Target, a DinB-like domain-containing protein from Mucorales (possibly a single domain of it): MPSTSADHRSELIYNVADKTLQQMVDLIPRLPDDTTFTKPSVVMQGGTIGKHARHVYDHFHLLFANLAKDPNAEWLVDFDARARNCPMENAREVAIQNYRDIQTKLAQVRDQIPLNTPLTLAATVDPSDDTKVEFSSTFDRELWYCCMHAIHHYASVKAICIENGLQVPHEFGTAPSTVQYEHRQEVSK

Starting design, a 63-residue minibinder: MEGMTLEERKAHLREVLKIAKKILPEFPPEAFRSLFFEILDRNGLSPEFTIEVVGYSEFRYFL

Folding the sequences together gives this model.
């Protein structure tokens, strides 16, 4: 049990990040093959399970891409800075390993980087303008954003799984507040 | 989906709706409307066209 409210807050935040990544790590082995992982969806047109898994990974990966070794250096995060060559989109074993690598990174930084560490978020806000807008943010805020971003993609993955006749846990791709609300409604009955 | 005949578009819509009927019950009810509209949008289908093909009574079932 954490000894302070800050320790409890930290536990909650790192817990949800790890559990969010673990949802995909647990789902992928339930897929029968890599063909299912790469099959284009009818209902979520333009998507595959692999592409959604890669988009989730990219956000977590990019959060740490420019983490500075020098405490005076700027921590710049740009979630639009995507790699082109993405073997994890096509191979479940690569995707699982990439997700586990992020889980390992989270465990490593937990004791090294305060959650309130400042960072600068650079983003494209107008598709017709190449100017990146910069926002003041913090590590914990962007870590939570990566989680909510993942949950959004997981909803698409769940839809694709069901389209292909696969069973998916009810809570996969459901926001924590929605899960809490549903549980409270069931208990009050 | 450029170049589809009207009948091909109707057939595609019916396939999408068949799959959506399997998908939506696996989500929380408050997600039905937003997920259904996202499914239509990704397939280049409009609510108006859907109502025209299947009627409002059936369309409402997905909400």
């Amino acid at each position: 049990m954490p000894s302070t409210s800050a320790d409890h807050r930290s536990e909650l935040i790192y817990n949800v990040a790890d559990k969010t990544l673990q949802q995909m790590v647990d789902l992928i082995p339930r897929l029968p093959d890599d063909t299912t992982f790469t099959k284009p969806s009818v209902v979520m047109q333009g998507g595959t399970i692999g592409k959604h898994a890669r988009h989730v990974y990219d956000h977590f990966h990019l959060l740490f891409a420019n983490l500075a070794k020098d405490p005076n250096a700027e921590w710049l995060v740009d979630f639009d800075a995507r790699a082109r060559n993405c073997p994890m989109e096509n191979a479940r074993e690569v995707a699982i390993q990439n997700y586990r690598d992020i889980q390992t990174k989270l465990a490593q930084v937990r004791d090294q980087i305060p959650l309130n560490t400042p960072l600068t978020l650079a983003a494209t806000v107008d598709p017709s303008d190449d100017t990146k807008v910069e926002f003041s943010s913090t590590f914990d805020r962007e870590l939570w954003y990566c989680c909510m971003h993942a949950i959004h993609h997981y909803a698409s993955v769940k839809a694709i799984c069901i389209e292909n006749g696969l069973q998916v846990p009810h809570e996969f791709g459901t926001a924590p507040s929605t899960v809490q609300y549903e549980h409270r409604q069931e208990v009050s009955k | 989906m450029e170049g589809m005949t009207l009948e091909e578009r109707k057939a595609h819509l019916r396939e999408v709706l068949k799959i959506a009927k399997k998908i939506l019950p696996e989500f929380p009810p408050e997600a039905f409307r937003s997920l259904f509209f996202e499914i239509l949008d990704r397939n280049g289908l409009s609510p108006e066209f859907t109502i025209e093909v299947v009627g409002y009574s059936e369309f409402r079932y997905f909400l």

The site on the target combines a loop running from V42 to G47 with a helical surface that includes A155, K158, A159, I162 and E163. Farther along the chain lies T178, also in a helix. The binder starts with I19, I23 and E26 from its first helix, plus F27 and P28 from the following loop, lying mostly along the target's helical surface. Its second helix presents E38, I39, R42 and N43 to the target loop. All structures here are models, and every effect on binding is predicted from them rather than measured. Each candidate is one mutation of the running best, which at first is the starting design.

The first candidate, N43W in the binder's second helix, gives a predicted loss. Asparagine here hydrogen-bonds to the backbone of target V42 and V43. Tryptophan keeps the V42 bond and rests against V42 and Q45, but the V43 bond disappears, as does the bond from binder R42 to the target's Q45 backbone. Binder I23 and L35 gain contacts with target E163 and M44, respectively. The added packing apparently cannot replace the fit of a small amide against the loop backbone.

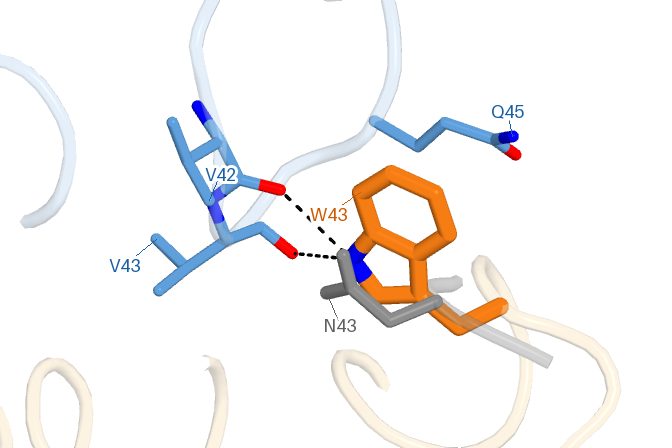
N43W beside target V42, V43 and Q45, with the old side chain in gray, the new one in orange and target residues in blue. Here and below, any dashes link polar atoms that lie close in one sampled model; the discussion ignores those that don't recur across predictions.

With E2S, near the binder's N-terminus, predicted affinity is essentially unchanged. Neither glutamate nor serine makes lasting contact with the target, so removing the charge has no evident bearing on the interface. The starting design remains the running best.

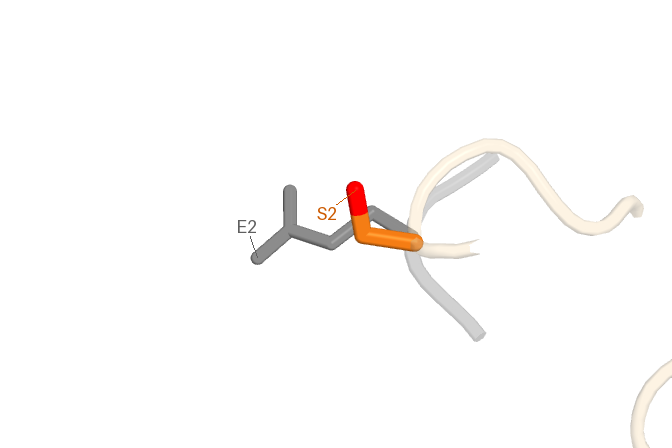
E2S, with no target residue near enough to be drawn.

M1Y, at the very start of the binder chain, is computed to be neutral. Methionine only grazes target Q45, and tyrosine finds no steady partner. Elsewhere, binder K22 meets target I162 and binder L35 meets target M44, without an appreciable predicted benefit. The mutation is not kept.

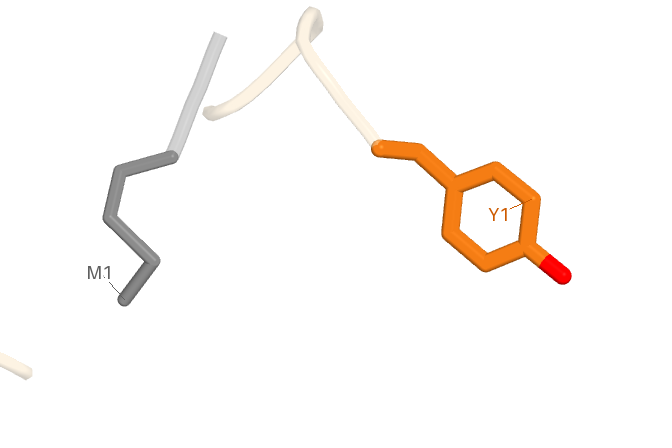
M1Y, with the old binder overlaid on the new pose and no target residue within drawing range.

For N43M, in the second helix, the predicted effect is negative. Methionine lies against target Q45 but has no amide, and the hydrogen bonds to the V42 and V43 backbone vanish. As with tryptophan, binder R42 loses its bond to Q45 while binder I23 picks up target E163. Both results suggest that the exposed backbone of this loop is better served by asparagine's polar group than by extra hydrophobic surface.

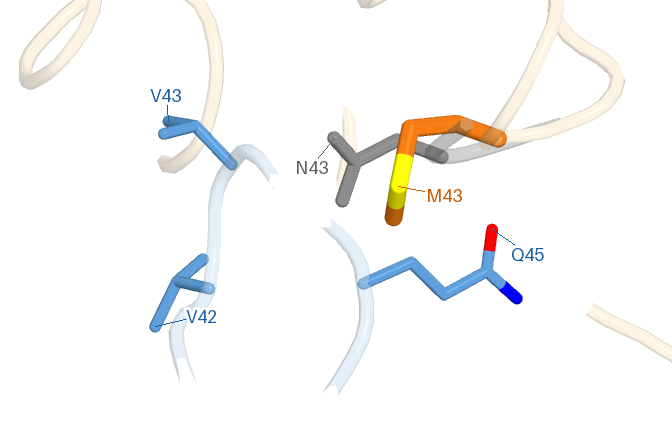
N43M with target V42, V43 and Q45.

F27Q, in the loop between the binder's first and second helices, produces a large predicted loss. Phenylalanine sits against target A155 and K158, where a flat ring can cover both a small methyl group and the hydrocarbon stem of a lysine. The glutamine variant cannot be placed reliably on the target, so its contacts are unknown. A reasonable inference is that the ring is an anchor that a flexible polar side chain cannot replace.

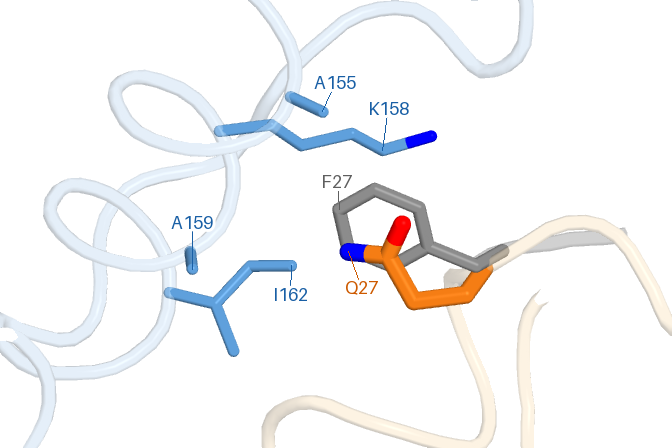
F27Q with target A155, K158, A159 and I162.

R42S, in the binder's second helix, comes out about level by the score and is not adopted. Arginine lies along target M44 and hydrogen-bonds to the backbone of Q45. Serine gives up those interactions and bonds to the backbone of target V43, which may compensate. The Q45 bond is therefore dispensable in this setting, making its loss a less convincing explanation for the N43 results.

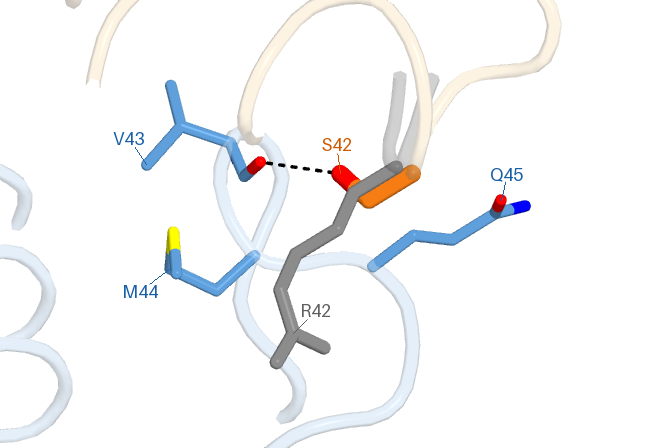
R42S with target V43, M44 and Q45.

Predicted affinity decreases sharply with E15W, in the binder's first helix. The original glutamate only brushes target V42, and the tryptophan variant yields no trustworthy binding arrangement. So light a contact does not explain so large a change. The bulky ring may fit poorly at this edge, or the glutamate may matter to the binder's own helix.

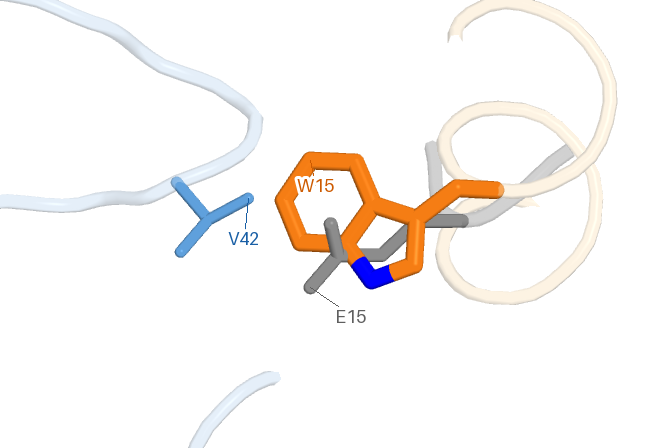
E15W next to target V42.

P29R, at the start of the binder's second helix, has no appreciable predicted effect. Proline makes no steady contact with the target, and neither does arginine. Although the acidic target residue E182 is in the vicinity, no persistent salt bridge forms, and the running best stays as it is.

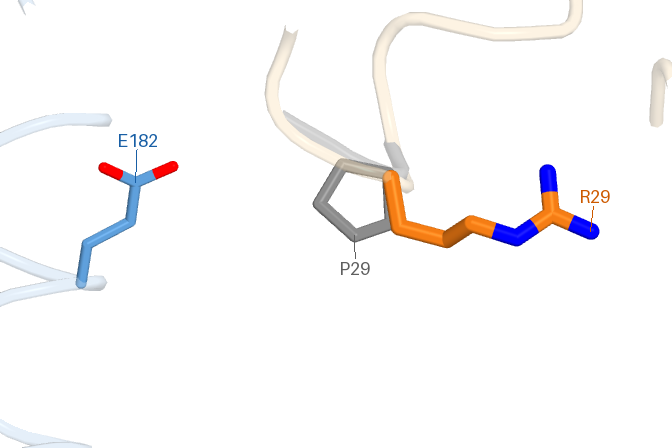
P29R and target E182.

The candidate carrying I19M, in the first helix, is inferior by the score. Isoleucine touches target V42, V43 and E163, spanning the loop and the helical surface. Methionine keeps V43 and E163 but lets go of V42, and a new contact between binder K22 and target I162 does not make up the difference. The compact, branched isoleucine probably fills this junction better than a linear side chain.

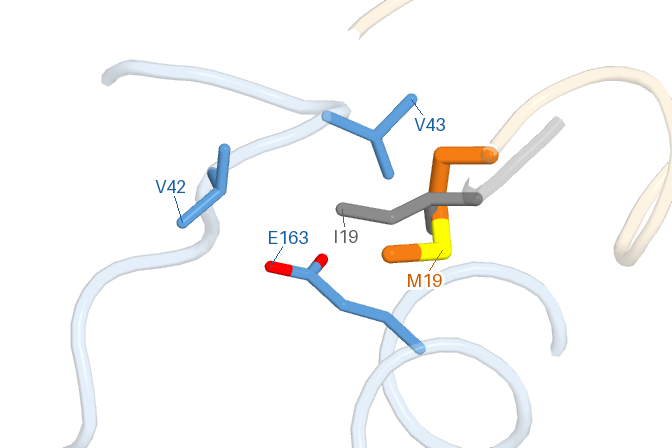
I19M among target V42, V43 and E163.

E26I, at the end of the binder's first helix, is computed to be strongly unfavorable. Glutamate rests on target I162, and its backbone hydrogen-bonds to target K158. No dependable model of the complex emerges with isoleucine. A backbone bond could in principle survive substitution, so the cause is uncertain: branching close to the backbone may disturb the helix end, or a negative charge may be useful near K158.

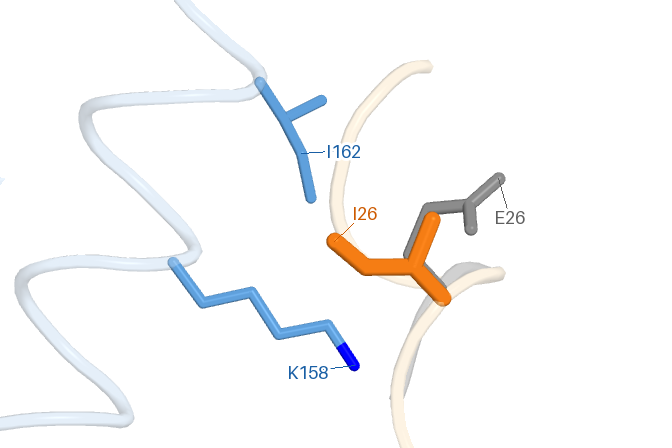
E26I, with the variant overlaid on the earlier design's pose, alongside target K158 and I162.

N43F, in the second helix, brings a steep predicted loss. The phenyl ring cannot reproduce asparagine's side-chain hydrogen bonding to the backbone of target V42 and V43, and the binder no longer settles into a credible position. With no new contacts to inspect, the likely reading follows that for tryptophan and methionine: a larger, more hydrophobic residue is a poor match for this part of the loop.

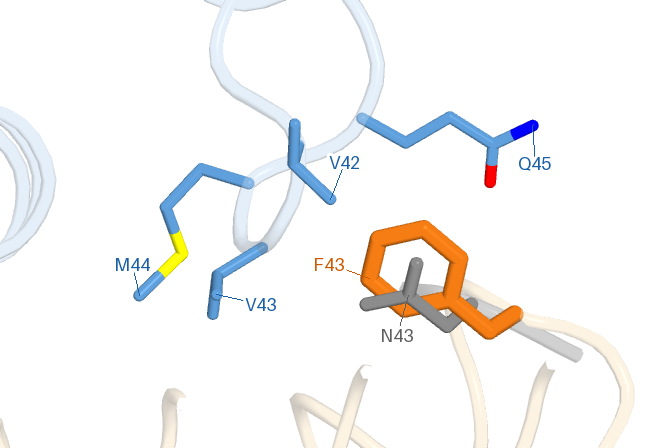
N43F with target V42, V43, M44 and Q45.

For N43R, at the same binder position, the predicted effect is strongly negative. The placement of this candidate is too uncertain to show what succeeds the bonds to target V42 and V43. Arginine is a good hydrogen-bond donor, but it is much longer than asparagine and carries a charge. Taken together, the substitutions here suggest that polarity alone is insufficient, and that the short reach and geometry of the amide matter.

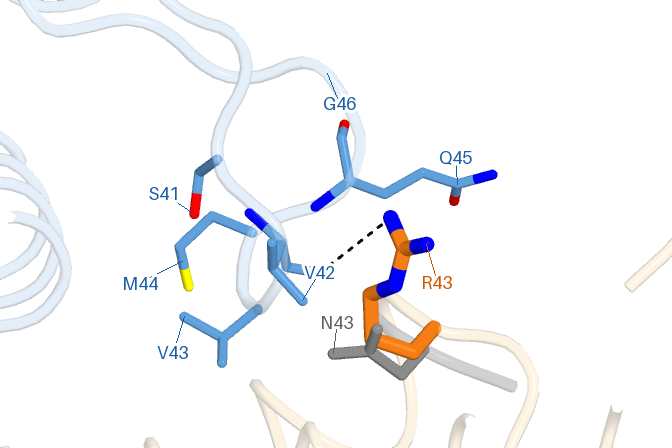
N43R beside the target stretch from S41 to G46.

E30Y, early in the binder's second helix, leaves predicted affinity about where it was. Glutamate has only a glancing contact with target T178, whereas tyrosine both leans on that threonine and hydrogen-bonds to it. The closer contact may be offset by the cost of ordering and desolvating the side chain. The mutation is not carried forward.

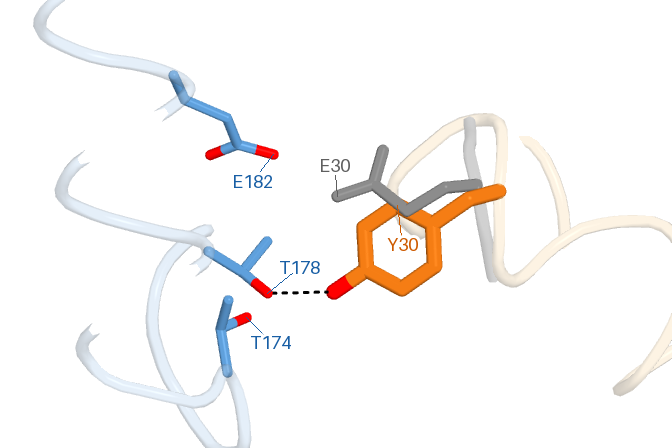
E30Y with target T174, T178 and E182.

With E38L, in the second helix, predicted affinity decreases. Glutamate and leucine both sit against target M44, so the contacts do not explain the difference. Leucine might seem the natural partner for methionine, but glutamate can offer its hydrocarbon stem while keeping a charged tip toward solvent or nearby polar groups, which may suit this position better.

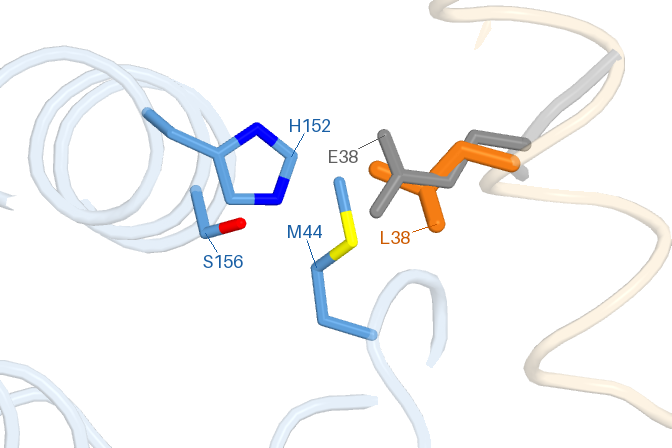
E38L with target M44, H152 and S156.

I39M, in the second helix, gives a predicted gain and becomes the running best. Methionine keeps the contact that isoleucine makes with target V43. In the binder's first helix, meanwhile, E15 now rests on target V42 and K22 reaches target I162. The longer, more flexible side chain may let the binder seat more closely around the loop. The K22 contact is unlikely to be the whole reason, since it also appears with M1Y and I19M.

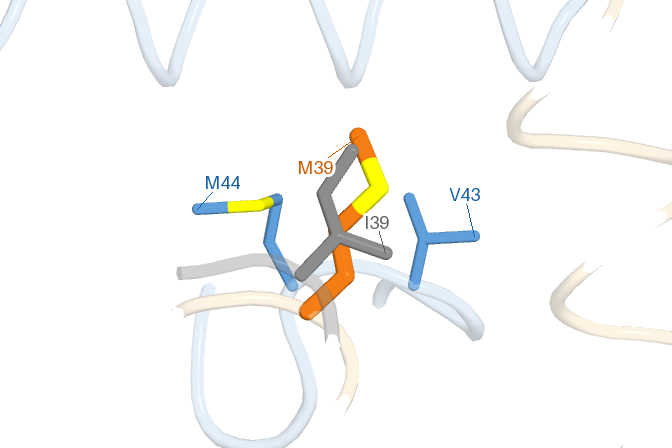
I39M with target V43 and M44.

S34D, added to the I39M design in the same helix, is computed to be favorable, and the double mutant becomes the running best. Neither serine nor aspartate holds a contact with the target. Binder K22 even loses target I162, and binder F27 loses a contact it has with target A159 in the I39M design. The contacts thus offer no explanation. Longer-range electrostatics or an effect on the binder's own conformation is possible.

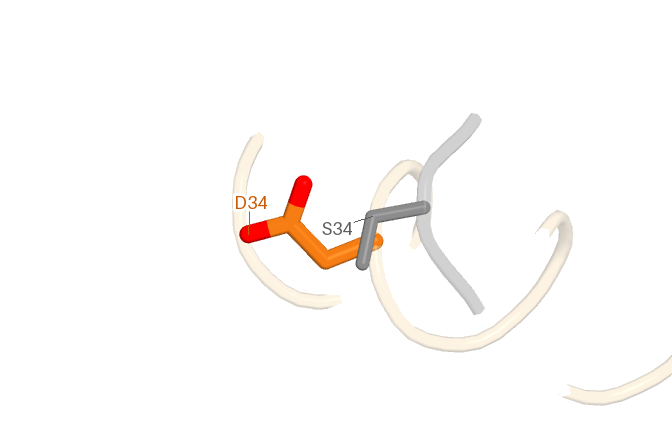
S34D, with no target residue close enough to appear.

E15Y, in the first helix of the double mutant, is far inferior by the score and is not kept. Tyrosine lies against target V42, as glutamate now does, but binder I19 loses its contact with that valine. The ring may crowd I19 away from the loop. This would fit the result for tryptophan at position 15, and it echoes I19M, where losing the same contact accompanies a predicted loss.

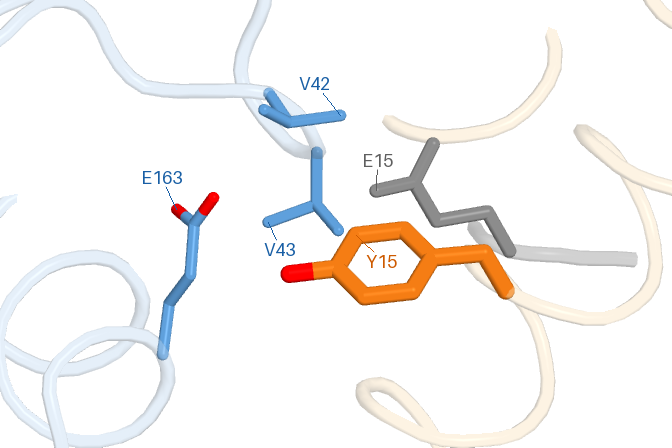
E15Y with target V42, V43 and E163.

The best design overall carries I39M and S34D. It is far superior to the starting design by the score, and its interface is modelled with confidence.

Final design: MEGMTLEERKAHLREVLKIAKKILPEFPPEAFRDLFFEMLDRNGLSPEFTIEVVGYSEFRYFL

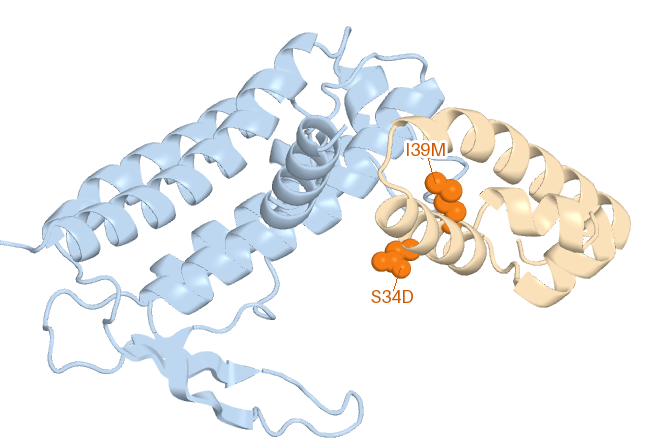
The whole final complex, with the target in pale blue, the binder in pale orange and the side chains that differ from the start as orange spheres.

Against this target, the predictions favor a binder that holds both the V42 to Q45 loop and the helical surface from A155 to E163. At the loop, they favor asparagine at binder position 43 for bonding to the V42 and V43 backbone, branched isoleucine at 19 to bridge V42, V43 and E163, and flexible methionine at 39, which touches V43 and M44 in the final model. Binder L35, E38 and R42 also cover M44, with glutamate preferred to leucine at 38 and serine tolerated at 42.

On the helical surface, the predictions favor the aromatic F27 against target A155 and K158, and E26 beside K158 and I162. Binder I23 on A159 and I162, and P28 on T178, complete the modelled interface, though neither is tested by mutation. Aspartate is favored at 34 despite making no steady contact, while the changes tried at 1, 2, 29 and 30 make little computed difference. The predictions argue most consistently against larger side chains at 43 and aromatic rings at 15, and also against trading F27 for a polar residue or E26 for a branched hydrophobic one.